Target, a type II toxin-antitoxin system RelE/ParE family toxin from Vibrio: MGAEIVYTNTFVNNIDERIHHLSQWNESTDAIIERLDSLIARFEGVVSEHAFSCQLCNELSQLGIYTVRQYTYDDFRILYEVDEDTNTVYALLLLGTKQNIQKALVDYCLLNR

Starting antibody Fv: VH: QVQLVQSGGGVVQPGRSLKLSCLASGYDITVYWMNWVKQRPGRGLEWIGRIFPDNGETHYNQDFKDRFTISRDKSKNTLYLQMNSLRPEDTAVYYCARLHRDELSDWGQGTLVTVSS VL: DIQMTQSPSTLSASVGDRVTITCKASENVGKFLSWYQQKPGKAPKLLIYGASSLQTGVPSRFSGSGSGTDFTLTISSLQPDDFATYYCGQLYDNVYTFGQGTKVEVK

Here is the predicted structure of the unmutated complex.
Amino acid sequence: MGAEIVYTNTFVNNIDERIHHLSQWNESTDAIIERLDSLIARFEGVVSEHAFSCQLCNELSQLGIYTVRQYTYDDFRILYEVDEDTNTVYALLLLGTKQNIQKALVDYCLLNR
Amino acid sequence: QVQLVQSGGGVVQPGRSLKLSCLASGYDITVYWMNWVKQRPGRGLEWIGRIFPDNGETHYNQDFKDRFTISRDKSKNTLYLQMNSLRPEDTAVYYCARLHRDELSDWGQGTLVTVSS
Amino acid sequence: DIQMTQSPSTLSASVGDRVTITCKASENVGKFLSWYQQKPGKAPKLLIYGASSLQTGVPSRFSGSGSGTDFTLTISSLQPDDFATYYCGQLYDNVYTFGQGTKVEVK
């Protein structure tokens, strides 16, 4: 039975932030949305049945956090956690692969109250 | 049931190339990290590298990156190891393995490669 | 890369003995350490994942413990089938690393 996938408010805000950021680099909004749609579809296809197939987030594991995994596609990455008791995947953050992850982590901690 | 069946080994002369195959059944390789592991006779396990077949992302042990290439054919559910410029120290059994929960949970039977003049 | 150091390199034991093998990681790896068993001429077999969880089909005499940098594999009562080489392994920063192995031999 496939896992339920829950997108946090922060993740949803990250989508808008990525669209605004990338549109400043001469990529059309339609093309960006298509890339994000493809990312989400691929992510869901993997983690709904194979939530533990993706690697741990390297930056967080170096800080001693071993509960957050990452899925990388098309210069994006999705940070997520798995709640095995409820068979639920929580999509926490959406980042560019070159984005400042320290800033994103601080923002996540401030919002995760 | 997950099974990994390997082929492509043999005896080759130094300087030649060889391509090993690992056929997966019981699951779709595209959604798991797939690995290659080397074991010289009487020695320990040495990780070569891995690929995520969905997006083609690879990671390598630096000792192997120059001469060994990991690839896949998604339509054949098959993992490959291309070994170039073979040397006598490449004589070993080569295993493919599936990564699940950050562990090498499923292993192929191993393929012997012998490099001798 | 993380270095994984196993102790001892070779261990002589008799059937019925309690056997303890240790693995030390050069950096904190949380609970993400695995133990593998390998018999001559065979592929390695996953025994323990997540430091302490038994893989399906592994006898309950095997147990794992530890977190962070120090990990232990224990065989509570060694059986004839347990004479083999044991490896710890873990994934860190996109690189998989094995310990050097511990051979468990007949005393």

The site spanned the target's helical residues Arg42, Val46, Asn58, Ser61 and Gln62, strand residues Arg69 and Tyr71 to Tyr73, and loop residues His50, Phe52 to Leu56, Tyr66 and Asp74. Numbering is sequential along each chain, not by an antibody scheme. All structures and effects came from computation, not experiment. Each mutant was compared with the template, the best design up to that point. The starting Fv had no reliable pose.

## Mutant 1: heavy-chain R101F

Arg101 in CDR-H3, with no assignable contacts, became phenylalanine. The mutant ranked lower and was dropped. Its pose remained uncertain, leaving no structural explanation.

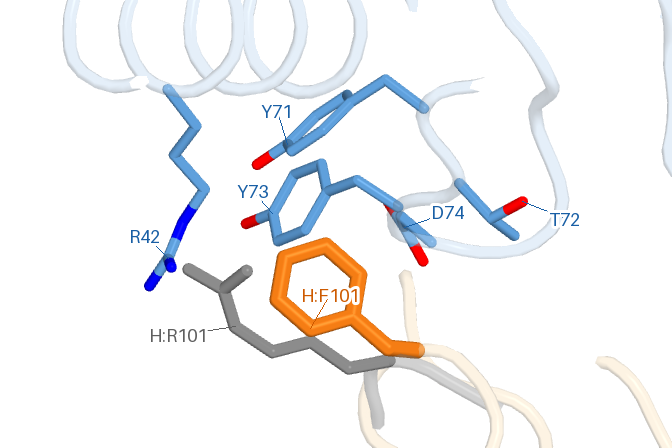
Heavy-chain R101F near target Arg42 and Tyr71 to Asp74, with the old binder overlaid on the new pose (old side chain gray, new orange, target blue). The close-ups each come from a single predicted structure, whose polar contacts are dashed; the text follows the consensus of the predictions, so the two can differ.

## Mutant 2: heavy-chain W33R

Arginine replaced Trp33 in CDR-H1, whose partners were likewise unknown. This underperformed in silico, again without a dependable pose.

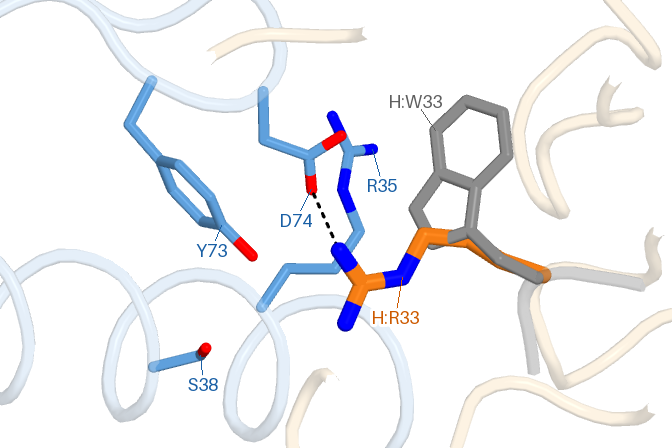
Heavy-chain W33R near target Arg35, Ser38, Tyr73 and Asp74, with the old binder overlaid on the new pose.

## Mutant 3: heavy-chain F52V

Phe52 in CDR-H2, also without defined contacts, became valine. Predicted binding was reduced, and the complex stayed unresolved.

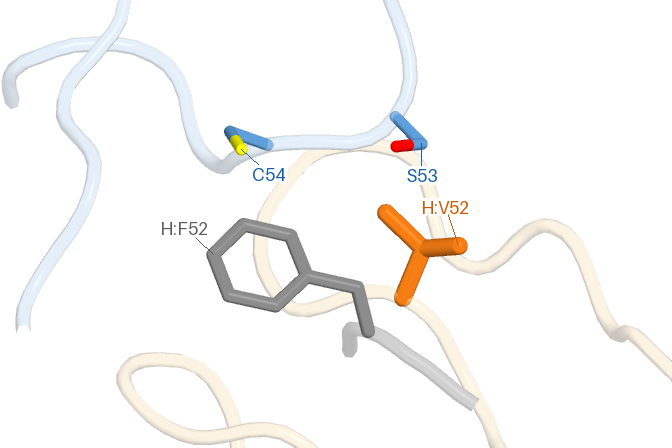
Heavy-chain F52V near target Ser53 and Cys54, with the old binder overlaid on the new pose.

## Mutant 4: heavy-chain N55H

Histidine replaced Asn55 in CDR-H2, which had no established partner. The mutant ranked far higher and became the template. In a now well-defined pose, His55 lay against target Tyr71 and Tyr73 and hydrogen-bonded to the Thr72 backbone. Imidazole probably suited this strand by combining a flat ring with polar nitrogens.

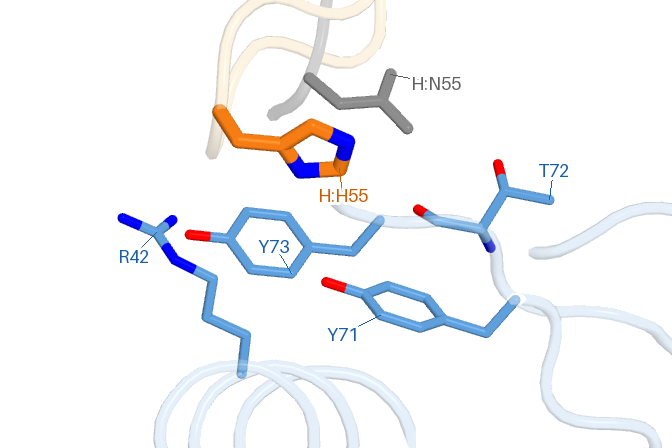
Heavy-chain N55H with target Arg42, Tyr71, Thr72 and Tyr73.

## Mutant 5: heavy-chain H55D

The same histidine, contacting target Tyr71 to Tyr73, became aspartate. Predicted binding was greatly reduced, and the defined pose vanished. Neither aspartate nor asparagine supported a pose, suggesting that the ring mattered.

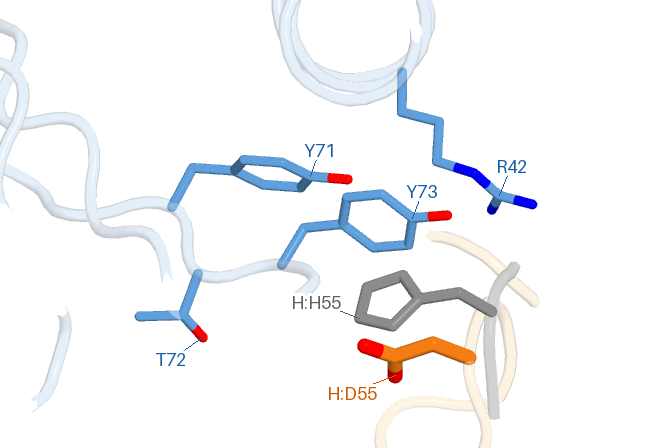
Heavy-chain H55D with target Arg42, Tyr71, Thr72 and Tyr73.

## Mutant 6: heavy-chain F52L

Heavy-chain Phe52, now resting on target Val46, became leucine. The mutant was predicted to bind much more weakly and could not be placed reliably. Together with valine's result, this suggested that smaller aliphatic groups could not stand in for the aromatic face.

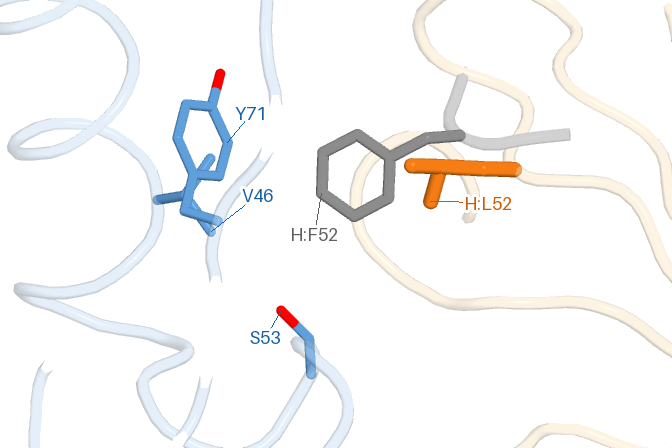
Heavy-chain F52L with target Val46, Ser53 and Tyr71.

## Mutant 7: heavy-chain D102E, light-chain G30Y

In CDR-H3, Asp102 formed a salt bridge with target Arg69, touched Leu56 and hydrogen-bonded to its backbone. In CDR-L1, Gly30 grazed target Ser61 and Tyr66. The double substitution ranked lower.

Glu102 kept the salt bridge and packing but lost the hydrogen bond, while Tyr30 met target Gln62. Light-chain Asn94 gained a bond to target Gln55, but heavy-chain Arg101 lost its bond to target Phe52, and light-chain Asn28 and Lys31 lost contacts with target Gln62 and Tyr66. Neither substitution could be singled out from this mutant.

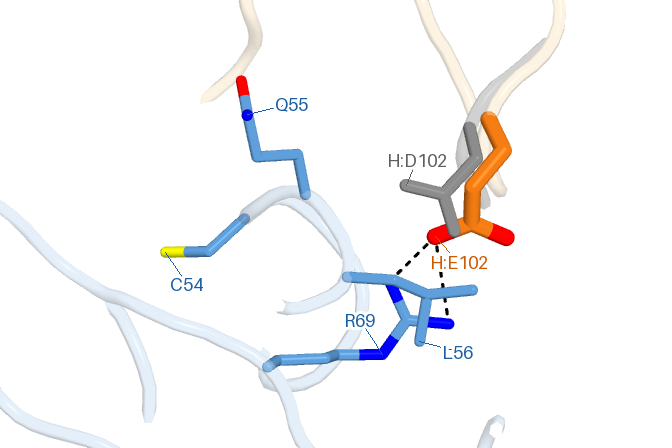
Heavy-chain D102E in the double mutant, with target Gln55, Leu56 and Arg69.

## Mutant 8: heavy-chain D102E

Asp102, engaging target Leu56 and Arg69, was lengthened to glutamate on its own. This was expected to reduce affinity. All its interactions survived, and light-chain Asn94 again bonded to target Gln55, so the contacts did not explain the decline.

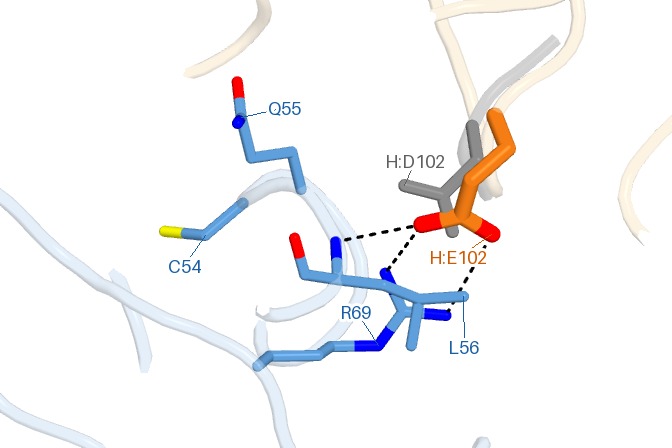
Heavy-chain D102E alone, with target Gln55, Leu56 and Arg69.

## Mutant 9: light-chain F32L

Phe32 in CDR-L1, set against target Leu56, Ser61 and Tyr66, became leucine. The mutant strongly outperformed the template in silico and replaced it. Leu32 kept the same partners, while light-chain Lys31 gained a hydrogen bond from its backbone to target Tyr66 and heavy-chain Asp102 reached target Gln55. The smaller hydrophobe may have let neighboring loops settle closer.

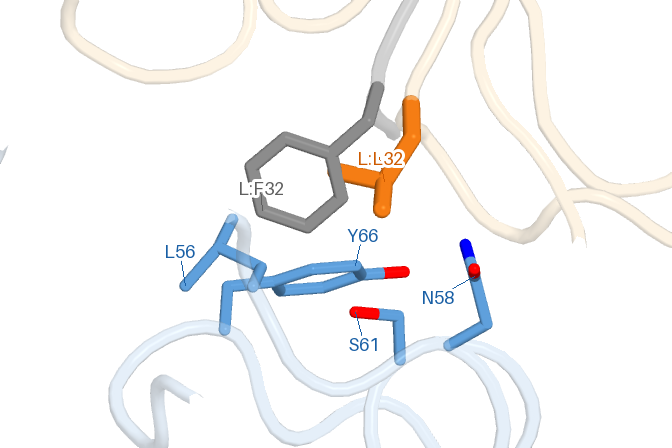
Light-chain F32L with target Leu56, Asn58, Ser61 and Tyr66.

## Mutant 10: heavy-chain E103I, light-chain D93G

Glu103 in CDR-H3 had no persistent target contact, and the backbone of Asp93 in CDR-L3 bonded to target Asn58. With both replaced, predicted binding improved, and both substitutions were carried forward. Ile103 stayed clear of the target, while the Gly93 backbone bonded to target Gln55 as well as Asn58. Glycine's flexibility or the removal of negative charge may have helped, but the substitutions were never separated.

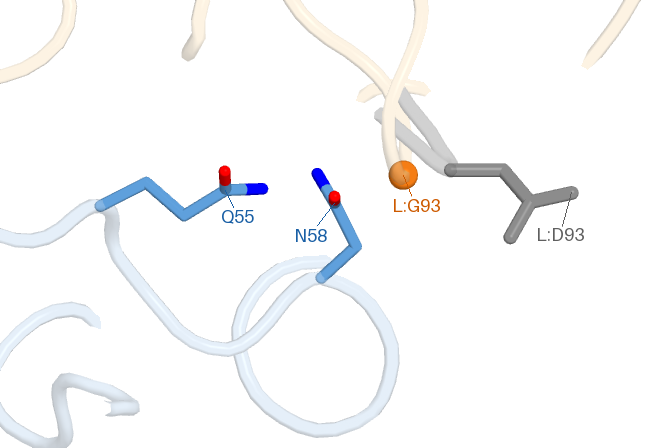
Light-chain D93G with target Gln55 and Asn58.

## Mutant 11: light-chain N94Y

Asn94 in CDR-L3, which had no stable partner in the template, became tyrosine. Predicted binding was essentially unchanged, so asparagine stayed. The ring only brushed target Gln70, Thr72 and Thr97, probably too lightly to matter.

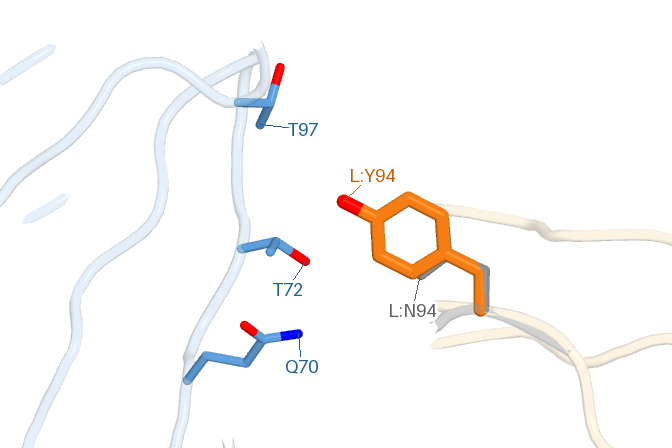
Light-chain N94Y with target Gln70, Thr72 and Thr97.

## Mutant 12: heavy-chain D102V, light-chain N28Y

Asp102 contacted target Gln55, Leu56 and Arg69, while Asn28 in CDR-L1 packed and hydrogen-bonded with target Gln62. Exchanging both ranked far lower and left no reliable pose. Valine could not form the salt bridge, and tyrosine may have disturbed the Gln62 contacts. Either or both could have been responsible.

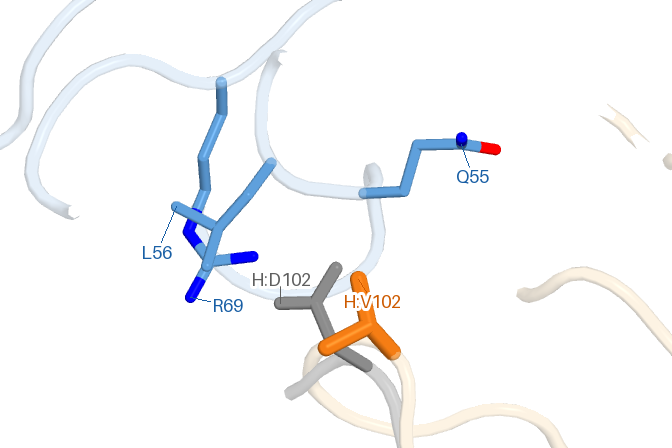
Heavy-chain D102V with target Gln55, Leu56 and Arg69, the mutant overlaid on the template's pose.

## Mutant 13: heavy-chain R50Q

Arg50 in CDR-H2, hydrogen-bonded to target Gln55, became glutamine. The substitution was expected to reduce affinity sharply. Gln50 kept the bond, and heavy-chain Trp33, His55 and Leu99 gained packing, but light-chain Gly93 lost its bond to target Gln55. Arginine's reach or charge may have organized this region, though the contacts hardly explained so large a drop.

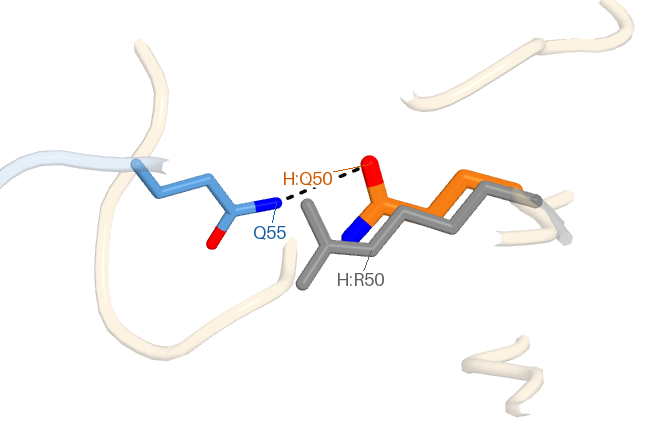
Heavy-chain R50Q with target Gln55.

## Mutant 14: heavy-chain V31N

Val31 in CDR-H1, touching target Val46 and His50 and bonding through its backbone to Ser53, became asparagine. The mutant ranked about level and was not adopted. Asn31 retained those contacts and added a hydrogen bond to target His50, while heavy-chain Asp54 and His55 gained contacts with target Arg42. The cost of desolvating an amide may have offset these gains.

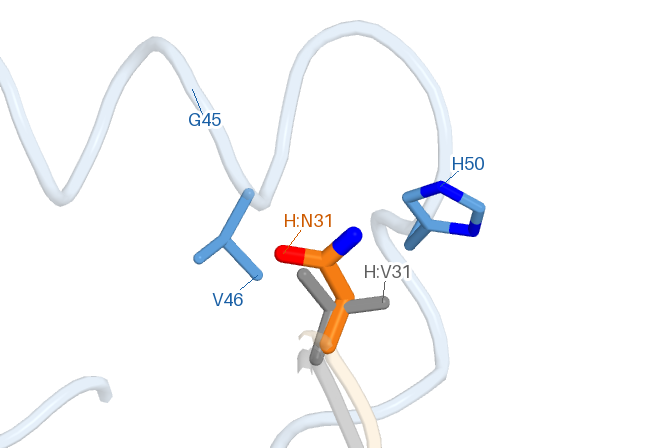
Heavy-chain V31N with target Gly45, Val46 and His50.

## Mutant 15: heavy-chain R101N

Arg101 now lay against target Phe52, shared a backbone hydrogen bond with it and formed a salt bridge with target Glu84. Asparagine left predicted binding about the same, and the template stood. Asn101 gave up those contacts for a hydrogen bond to target Arg69, and heavy-chain His55 met target Arg42, apparently an even trade.

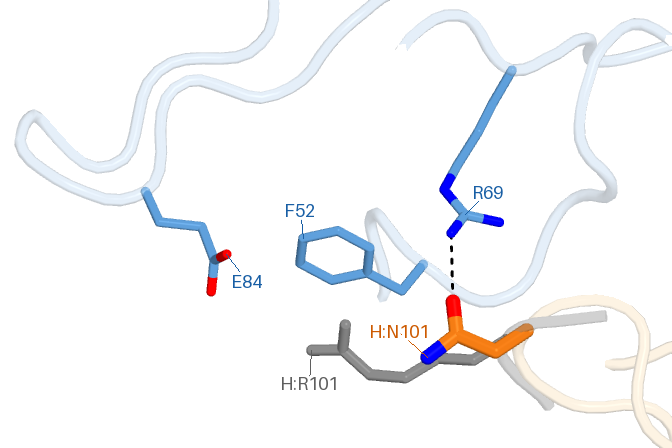
Heavy-chain R101N with target Phe52, Arg69 and Glu84.

## Mutant 16: heavy-chain F52W

Heavy-chain Phe52, on target Val46, was enlarged to tryptophan. It performed comparably in silico, and phenylalanine was retained. Trp52 covered target Val46 and Tyr71, and heavy-chain His55 touched target Arg42. Aromatic character seemed to count for more than extra size.

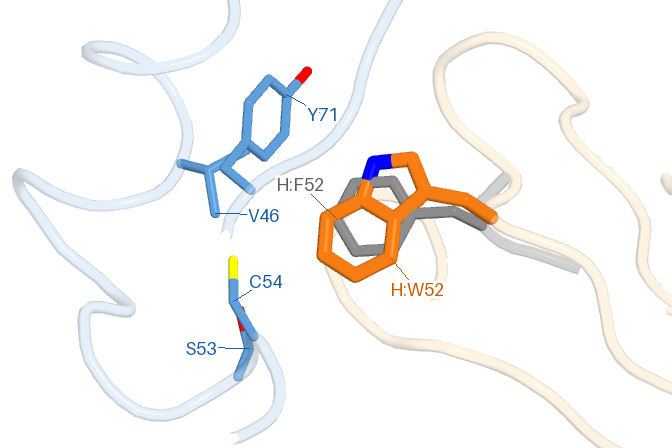
Heavy-chain F52W with target Val46, Ser53, Cys54 and Tyr71.

## Mutant 17: light-chain L91V

Leu91 in CDR-L3, which leaned on target Gln55 and bonded through its backbone to Asn58, became valine. The mutant was predicted to bind more weakly. Val91 scarcely reached target Gln55 and lost the bond. Light-chain Leu32 left target Leu56, and heavy-chain Tyr32 and Arg101 lost hydrogen bonds, although heavy-chain His55 met target Tyr71. The shorter side chain probably loosened the surrounding interface.

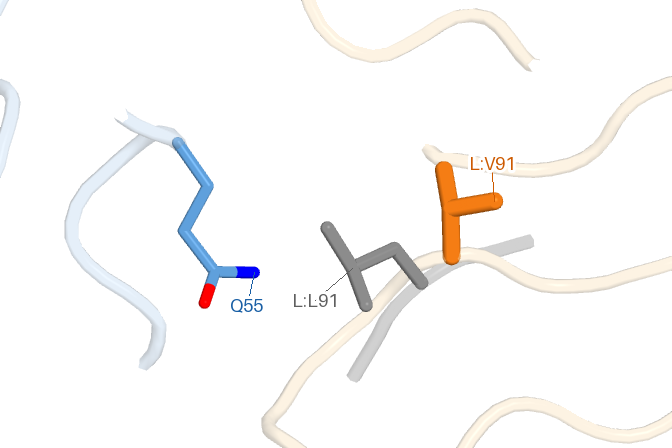
Light-chain L91V with target Gln55.

## Mutant 18: heavy-chain R101S

Arg101, engaging target Phe52 and Glu84, became serine. The mutant ranked higher and became the template. Ser101 hydrogen-bonded to target Arg69 and paired backbones with target Ser53, while heavy-chain His100 took up packing on target Phe52 and heavy-chain His55 met target Arg42. Hydrogen bonds to target His50 and Thr72 were lost. Asparagine had also reached Arg69, so serine's advantage may have come from its smaller size allowing the backbone pairing.

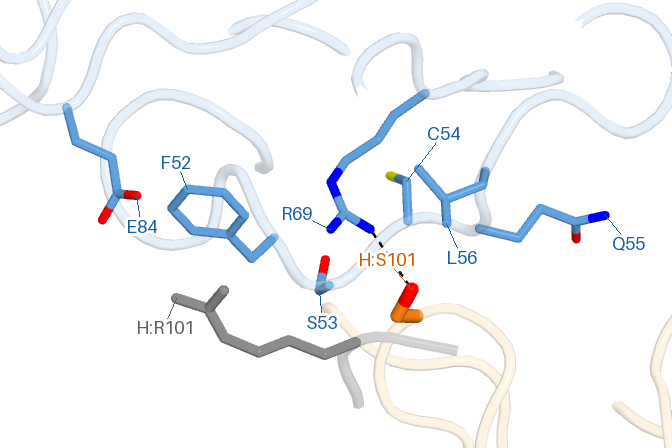
Heavy-chain R101S with target Phe52 to Leu56, Arg69 and Glu84.

## The resulting design

The best design overall carried heavy-chain N55H, R101S and E103I with light-chain F32L and D93G. It ranked far above the start and had a well-defined predicted interface.

Final Fv: VH: QVQLVQSGGGVVQPGRSLKLSCLASGYDITVYWMNWVKQRPGRGLEWIGRIFPDHGETHYNQDFKDRFTISRDKSKNTLYLQMNSLRPEDTAVYYCARLHSDILSDWGQGTLVTVSS VL: DIQMTQSPSTLSASVGDRVTITCKASENVGKLLSWYQQKPGKAPKLLIYGASSLQTGVPSRFSGSGSGTDFTLTISSLQPDDFATYYCGQLYGNVYTFGQGTKVEVK

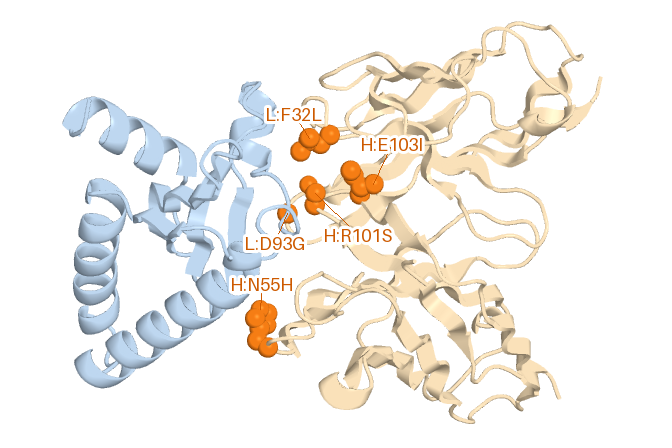
The final complex, with the target pale blue, the binder pale orange and side chains differing from the start as orange spheres.

## What the predictions favored

In CDR-H2, the predictions favored rings: histidine at heavy-chain 55, finally against target Arg42 and Tyr73, and phenylalanine or tryptophan at heavy-chain 52, over target Val46 and Tyr71. Alongside them, heavy-chain Asp54 paired with target Arg42, and heavy-chain Glu57 engaged target Tyr73 and Asp74.

Around target Phe52 to Leu56, they favored arginine at heavy-chain 50 and small, polar serine at heavy-chain 101, while heavy-chain 31 accepted valine or asparagine. Aspartate was preferred to glutamate at heavy-chain 102, although its contacts did not persist in the final model.

On the light chain, leucine suited position 32, against target Leu56, Ser61 and Tyr66, and position 91, against target Gln55. Light-chain Asn28, Lys31, Tyr92 and Gly93 supplied hydrogen bonds to target Gln55, Asn58, Gln62 and Tyr66, largely through backbone atoms.

The predictions argued against small aliphatic residues at heavy-chain 52, asparagine or aspartate at heavy-chain 55, glutamine at heavy-chain 50, valine at light-chain 91, and combining heavy-chain D102V with light-chain N28Y.